The starting design is a 120-residue nanobody with no well-defined position on its target, an Hpt domain-containing protein from Flavobacteriaceae. All structures and binding outcomes here come from computation, and none has been measured.

Target: MDEVPNLDYICKLSAGNVTIKNKLINILKEEFPQDVINYHRKINNNELIEASQNVHKIKHKIMILGLVEDYNLSIKHELSLKENNIFFKEDFEIILKKISDYIIKIQE

Starting nanobody: QVQLQESGGGLVQAGGSLRLSCAASGRTDGKLAGAWFRQTPGKEREFVAAILIFEGTTLYADSVKGRLTISRGNAKNTVSLQMNVLKPDDTAVYYCAALQKVGGEAEQYWGQGTQVTVSS

Modelled complex:
Amino acid sequence: MDEVPNLDYICKLSAGNVTIKNKLINILKEEFPQDVINYHRKINNNELIEASQNVHKIKHKIMILGLVEDYNLSIKHELSLKENNIFFKEDFEIILKKISDYIIKIQE
Amino acid sequence: QVQLQESGGGLVQAGGSLRLSCAASGRTDGKLAGAWFRQTPGKEREFVAAILIFEGTTLYADSVKGRLTISRGNAKNTVSLQMNVLKPDDTAVYYCAALQKVGGEAEQYWGQGTQVTVSS
């Protein structure tokens, strides 16, 4: 079943405050693209241990966007990268694109 | 399931400092975010600070920026709030909030509150 990103967790954290919700969304919009760039740089340079650290950071944003199954896959990718294995790389790219496309569409 | 308990409140003179802590009990399988809110009688609960637990990214209300610092807690705490240069306007009940993973969904939990009183 394909999960879709959503703001339900951000809404719960903001406790109904629109200003706080928008600030959290802006943090995602600013940070996530840079996280992806850093991850791709490490992958392209074959720095897989450092790439696993980038995946560690990215997976929390995956969870906050309500993507539970994708979060679990990200854990597997992180662990595989620590063992110099890129088995889940293509699956992880699908997750990154899904979030990137979603973030562009978020209306404040 | 998850219960939060604040500590560190009390009475302090203006210009003073306090450190609040938030202890979590119960099962917790994924800490996502922590926050502090405050409330005075007759007013709505006001956001003070939040932190995304794994990223360390922080967000502050403008009224407290530069004076209050939220940080990740140690082994058994979710978050802490260092409060410096306190003003009488900071007098309120302070509530810890935590967003945690429970059964595949995020749930928001609240503490009981701790009183902070800043005398002039």

Residues are numbered sequentially along each chain, not by an antibody scheme. Every substitution is in the nanobody, and each mutant is built on and compared with the incumbent, the best design so far.

## Mutant 1

G104 lies in CDR3, with no contacts that can yet be assigned. What does G104R do?

Result: It is predicted to make little difference, and the starting design stays. The nanobody's position remains uncertain.

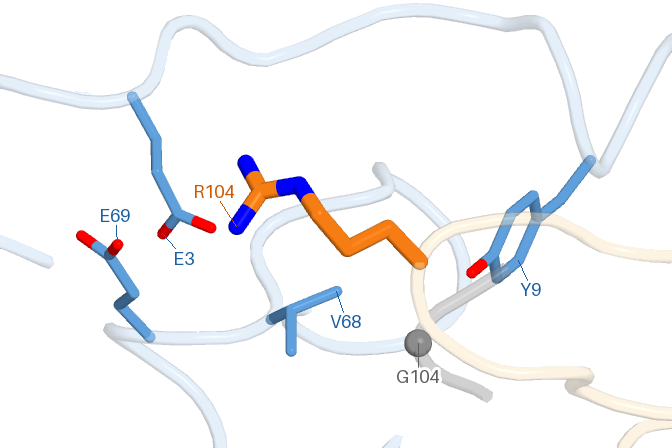
G104R near target E3, Y9, V68 and E69, with the old side chain gray, the new one orange and the target's residues blue. In every panel, a dashed line is a polar contact in that particular model; some don't hold up in repeat predictions, and the text doesn't count them.

## Mutant 2

A33, in CDR1, also has no assignable partners. How does A33M fare?

Result: It is predicted to boost binding greatly and becomes the incumbent. The nanobody now takes a defined position, with M33 against target L13 and I64. The long, flexible side chain probably anchors it on a hydrophobic patch beyond alanine's reach.

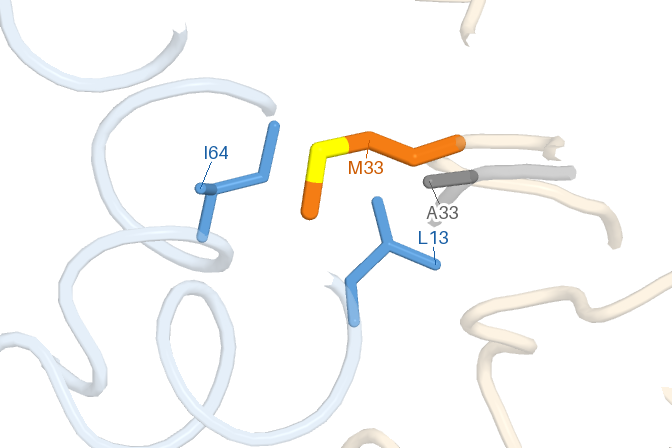
A33M with target L13 and I64.

## Mutant 3

E55 in CDR2 forms a salt bridge with target K61 but sits near the like charges of target E31 and D35. What follows from E55S?

Result: The substitution is predicted to be harmless but no improvement, so E55 stays. Serine hydrogen-bonds to target E31, and nanobody K101 settles against target Y71. Relief from repulsion may offset the lost salt bridge.

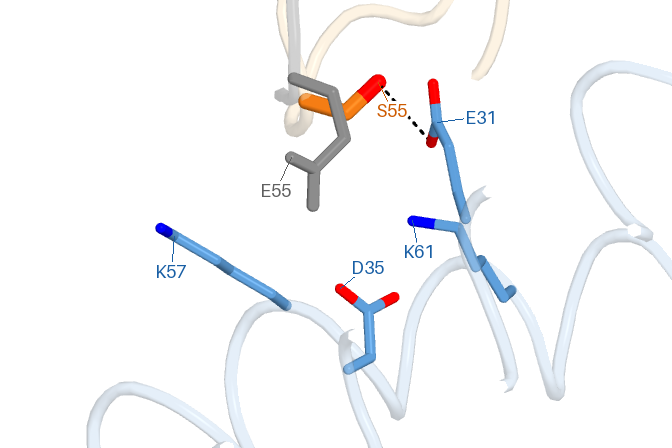
E55S with target E31, D35, K57 and K61.

## Mutant 4

L32 in CDR1 rests against target H60, M63 and I64. What happens with its isomer, in L32I?

Result: The mutant comes out far behind in the prediction, and the complex loses its defined arrangement. Isoleucine branches closer to the backbone, which may suit this site less well.

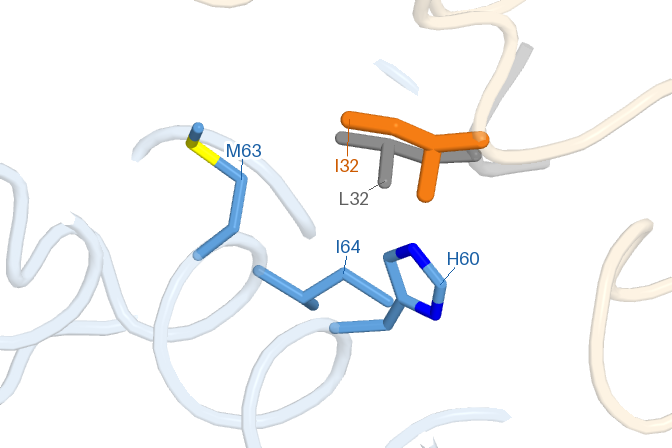
L32I with target H60, M63 and I64.

## Mutant 5

L99 in CDR3 leans on the ring of target Y9. What is the effect of L99G?

Result: Predicted binding weakens sharply, and the nanobody can no longer be placed reliably. Glycine removes a hydrophobic contact and loosens the backbone, and either could matter.

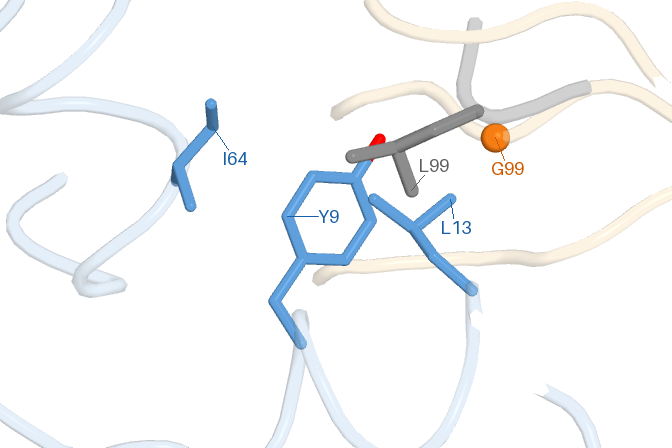
L99G with target Y9, L13 and I64.

## Mutant 6

F54 in CDR2 contacts target H60. A106 in CDR3 touches target Y9 and M63 and makes a backbone hydrogen bond with that tyrosine. How does F54A/A106L compare?

Result: The pair is predicted to be very harmful, leaving no settled binding mode. Losing the ring or crowding the alanine's site could each be responsible.

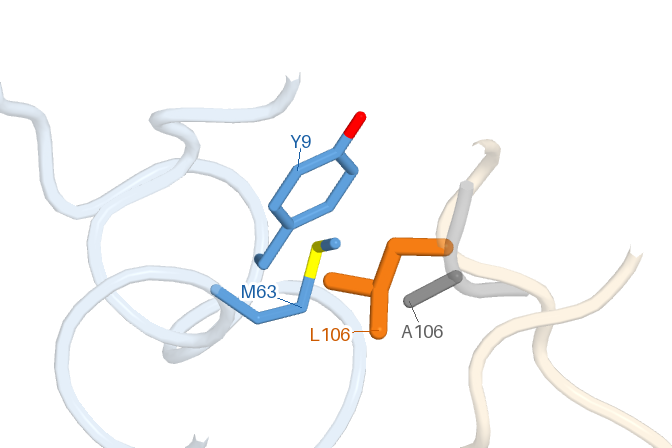
A106L with target Y9 and M63.

## Mutant 7

T57 in CDR2 touches target I27 and hydrogen-bonds to target E31, while K101 in CDR3 only grazes target H60 and Y71. What does T57S/K101V do?

Result: It comes out ahead in the prediction, and both substitutions are carried forward. S57 keeps the hydrogen bond but loses the contact with target I27, and V101 nestles against target M63 and Y71. A compact nonpolar group plausibly suits that surface, though neither substitution can be credited alone.

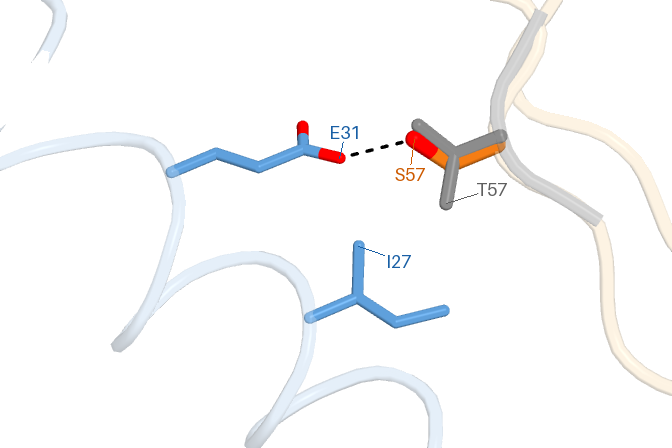
T57S with target I27 and E31.

## Mutant 8

L59 in CDR2 lies against I20, K23 and L24 on a target helix. What comes of L59Y?

Result: It is predicted to diminish binding greatly, and the docking becomes uncertain. A rigid ring with a polar tip may fit this largely aliphatic surface poorly.

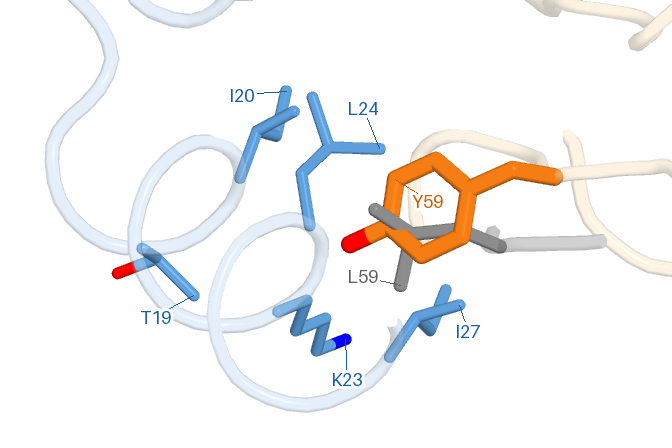
L59Y with target T19, I20, K23, L24 and I27.

## Mutant 9

S57 hydrogen-bonds to target E31. How does S57R perform?

Result: Arginine is predicted to weaken binding, although it forms salt bridges with target E30 and E31 and touches target I27. Nanobody M33 and L52 gain contacts with target L24 and I27, respectively, but A35 loses target L13 and L59 loses target I20. The long side chain may shift the nanobody off its hydrophobic footing.

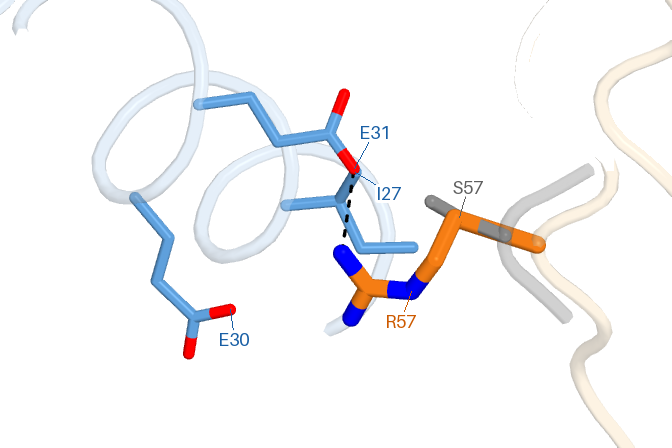
S57R with target I27, E30 and E31.

## Mutant 10

V101 sits against target M63 and Y71. What does V101Y bring?

Result: The mutant falls far behind in the prediction, with no dependable placement. The site accommodated flexible lysine and compact valine, so a bulky, rigid ring may be the difficulty.

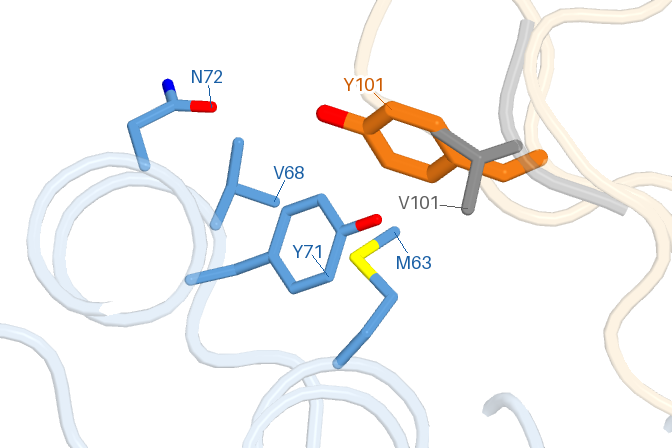
V101Y with target M63, V68, Y71 and N72.

## Mutant 11

A35 in CDR1 touches target L13, and F54 now lies along target H56, K57 and H60. What happens with A35T/F54W?

Result: The combination is predicted to be very harmful. T35 has no lasting contact, and W54 meets target H60 and I64. Nanobody M33, L99 and Q108 lose target I64, Y9 and K12, respectively. Extra bulk at either position may displace the interface.

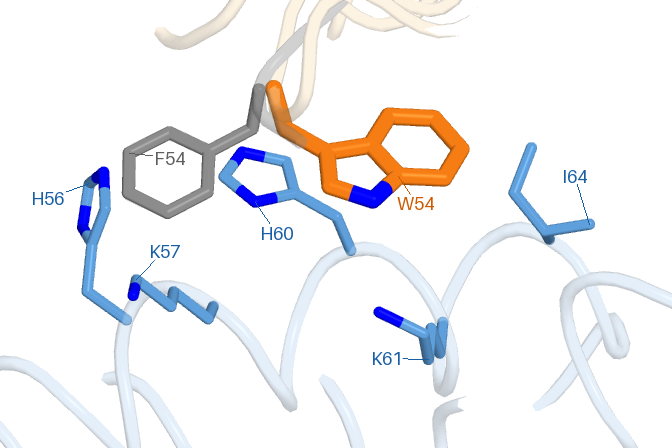
F54W with target H56, K57, H60, K61 and I64.

## Mutant 12

L99 still rests on target Y9. How does L99I fare?

Result: It is predicted to weaken binding greatly. Isoleucine contacts target L13 instead of Y9. Taken with L99G, this suggests that leucine's reach to the tyrosine matters.

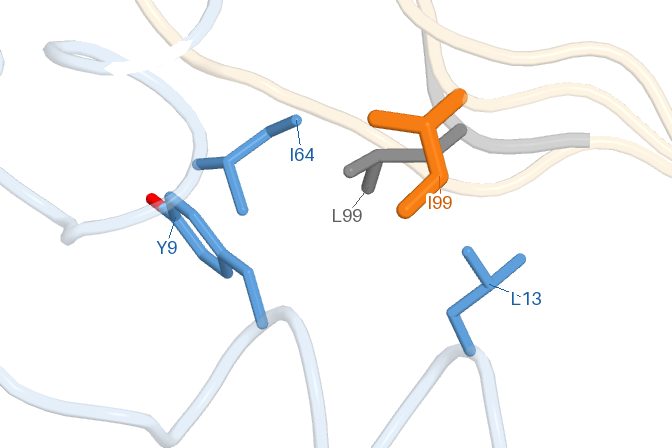
L99I with target Y9, L13 and I64.

## Mutant 13

G30 in CDR1 makes no persistent contact with the target. What is the effect of G30D?

Result: It is predicted to strengthen binding and becomes the incumbent. D30 forms a salt bridge with target K59, hydrogen-bonds to target H60 and Y71, and lies against that histidine. The carboxylate appears to engage a cluster of polar groups that glycine left unused.

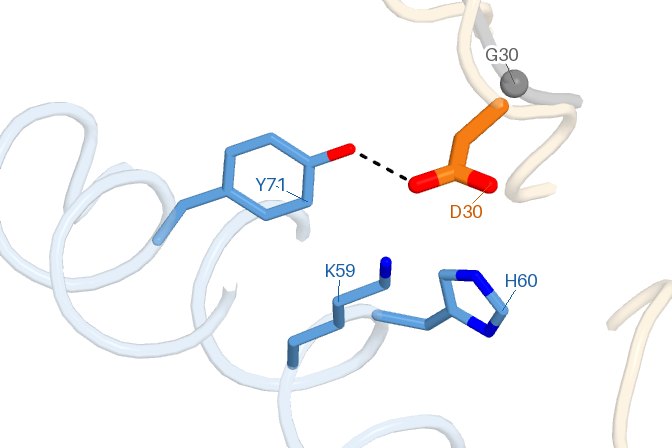
G30D with target K59, H60 and Y71.

## Mutant 14

L32 contacts target H60, M63 and I64, while G104 skims target M63, V68 and N72. What does L32I/G104T do?

Result: It comes out far behind in the prediction. I32 loses target H60, and T104 only brushes target V68 and N72. Nanobody Y60 gains a backbone hydrogen bond to target K23, but D30 loses its packing with target H60 and its bond to target Y71, and A35 loses target L13. CDR1 seems to be unseated, though the threonine's share is unclear.

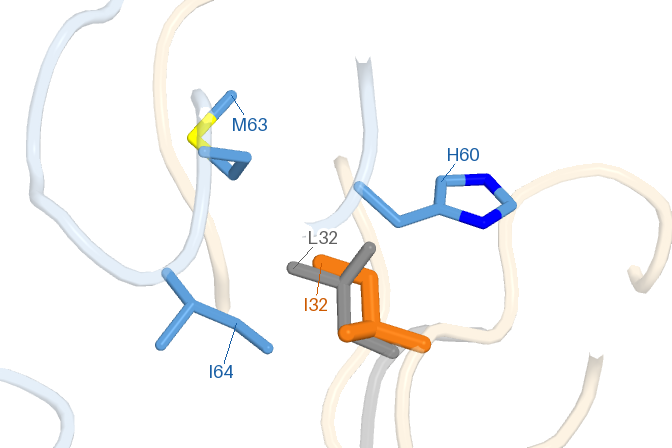
L32I with target H60, M63 and I64.

## Mutant 15

L32 sits on target H60, M63 and I64, and L59 on target I20, K23 and L24. How does L32F/L59Q compare?

Result: Predicted binding drops steeply, and no clear arrangement emerges. A ring may crowd the first site, or a polar amide may suit the second poorly.

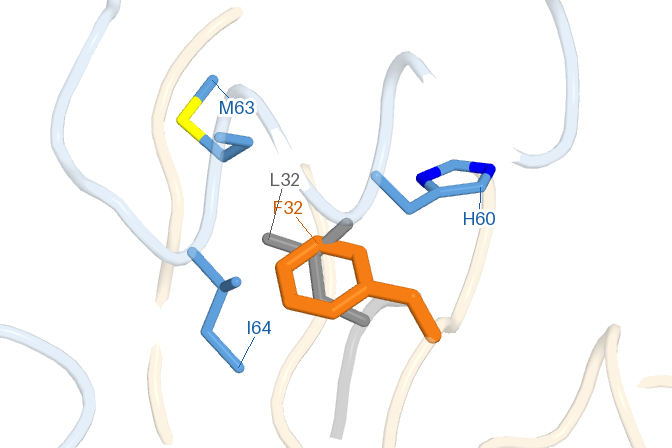
L32F with target H60, M63 and I64.

## Mutant 16

K31 in CDR1 has no regular target partner, while L32 meets target H60, M63 and I64. What follows from K31I/L32I?

Result: The pair is predicted to diminish binding greatly, and the nanobody's position becomes unresolved. L32I was damaging by itself earlier, so little can be concluded about K31I.

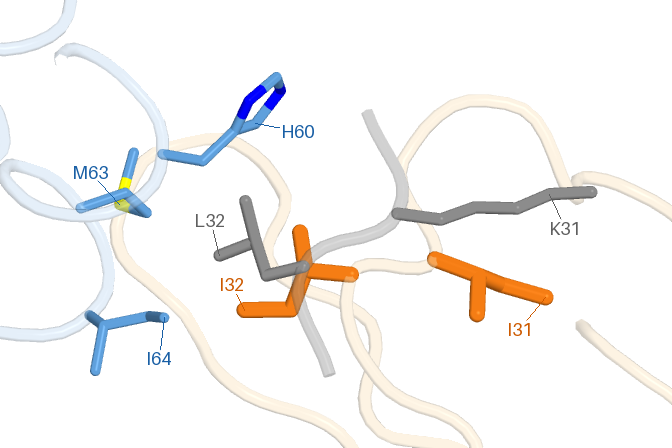
K31I/L32I with target H60, M63 and I64.

## Mutant 17

In CDR3, E105 lightly touches target M63, and A106 fits against target Y9 and M63, its backbone bonded to the tyrosine. What does E105W/A106D do?

Result: It is predicted to be very harmful, with no reliable docking. Burying a charge at position 106 could be costly, but the tryptophan may also contribute.

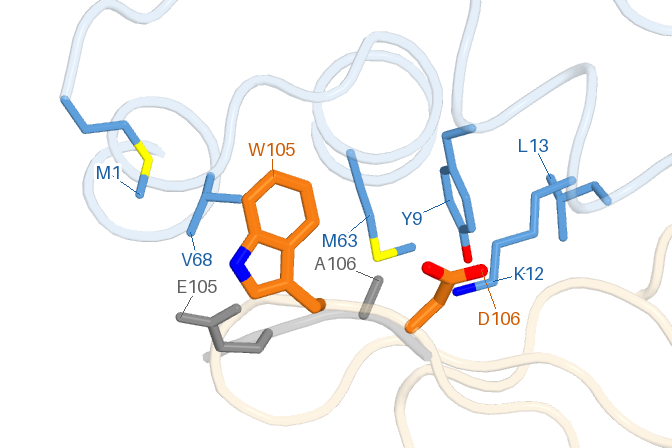
E105W/A106D with target M1, Y9, K12, L13, M63 and V68.

## Mutant 18

E55 now lies against target K57 and forms salt bridges with target K57 and K61, still near target E31 and D35. How does E55L fare?

Result: It comes out behind in the prediction. Leucine touches both lysines but cannot pair with their charges. Nanobody S57 gains target I27, while L32 loses target I64 and Q108 loses its packing and hydrogen bond with target L13. Since serine was tolerated, this charged site may simply prefer a polar side chain.

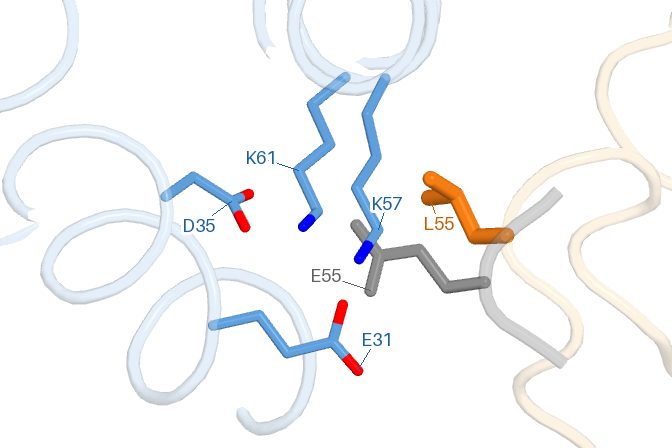
E55L with target E31, D35, K57 and K61.

## Mutant 19

With D30 nearby, L32 contacts target H60, M63 and I64. What does L32I do alone in this setting?

Result: It is predicted to weaken binding, though less severely than before. I32 keeps all three partners, and nanobody Y60 gains a backbone hydrogen bond to target K23. However, A35 loses target L13, E55 its salt bridge with target K57, and Q108 its bond to the backbone of target L13. The altered branching may shift the wider interface.

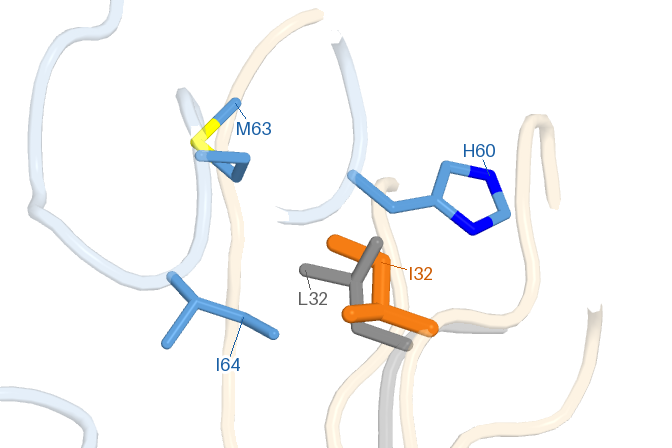
L32I with target H60, M63 and I64.

## The design and its target

The best design is mutant 13, carrying G30D/A33M/T57S/K101V. It comes out far ahead of the start in the prediction, with a confidently modelled interface.

Final nanobody: QVQLQESGGGLVQAGGSLRLSCAASGRTDDKLMGAWFRQTPGKEREFVAAILIFEGSTLYADSVKGRLTISRGNAKNTVSLQMNVLKPDDTAVYYCAALQVVGGEAEQYWGQGTQVTVSS

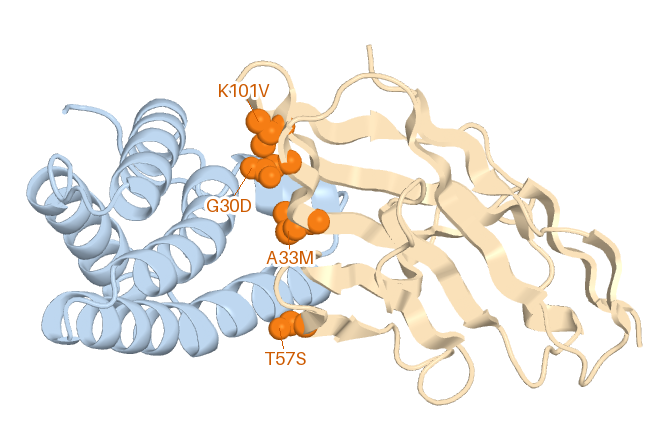
The final complex, with the target pale blue, the nanobody pale orange and the side chains that differ from the start as orange spheres.

The predictions favor a closely fitted hydrophobic core. It needs methionine at nanobody position 33 for target L13 and I64, and leucines at 32 for target H60, M63 and I64, at 59 for target I20, K23 and L24, and at 99 for target Y9. Compact V101 covers target M63 and Y71. Nanobody A35, F54 and A106 also line the interface, though they were changed only in pairs. Framework F37 and F47 meet target A15 and I20, and Q108 bonds to the backbone of target K12 and L13, but none of these three was varied.

Around that core, the predictions favor aspartate at nanobody position 30 for target K59, H60 and Y71, a small hydroxyl side chain at 57 for target E31, and a polar residue at 55. They disfavor isoleucine at 32 or 99, glycine at 99, tyrosine at 59 or 101, leucine at 55, and arginine at 57, whose new salt bridges come at the expense of existing packing.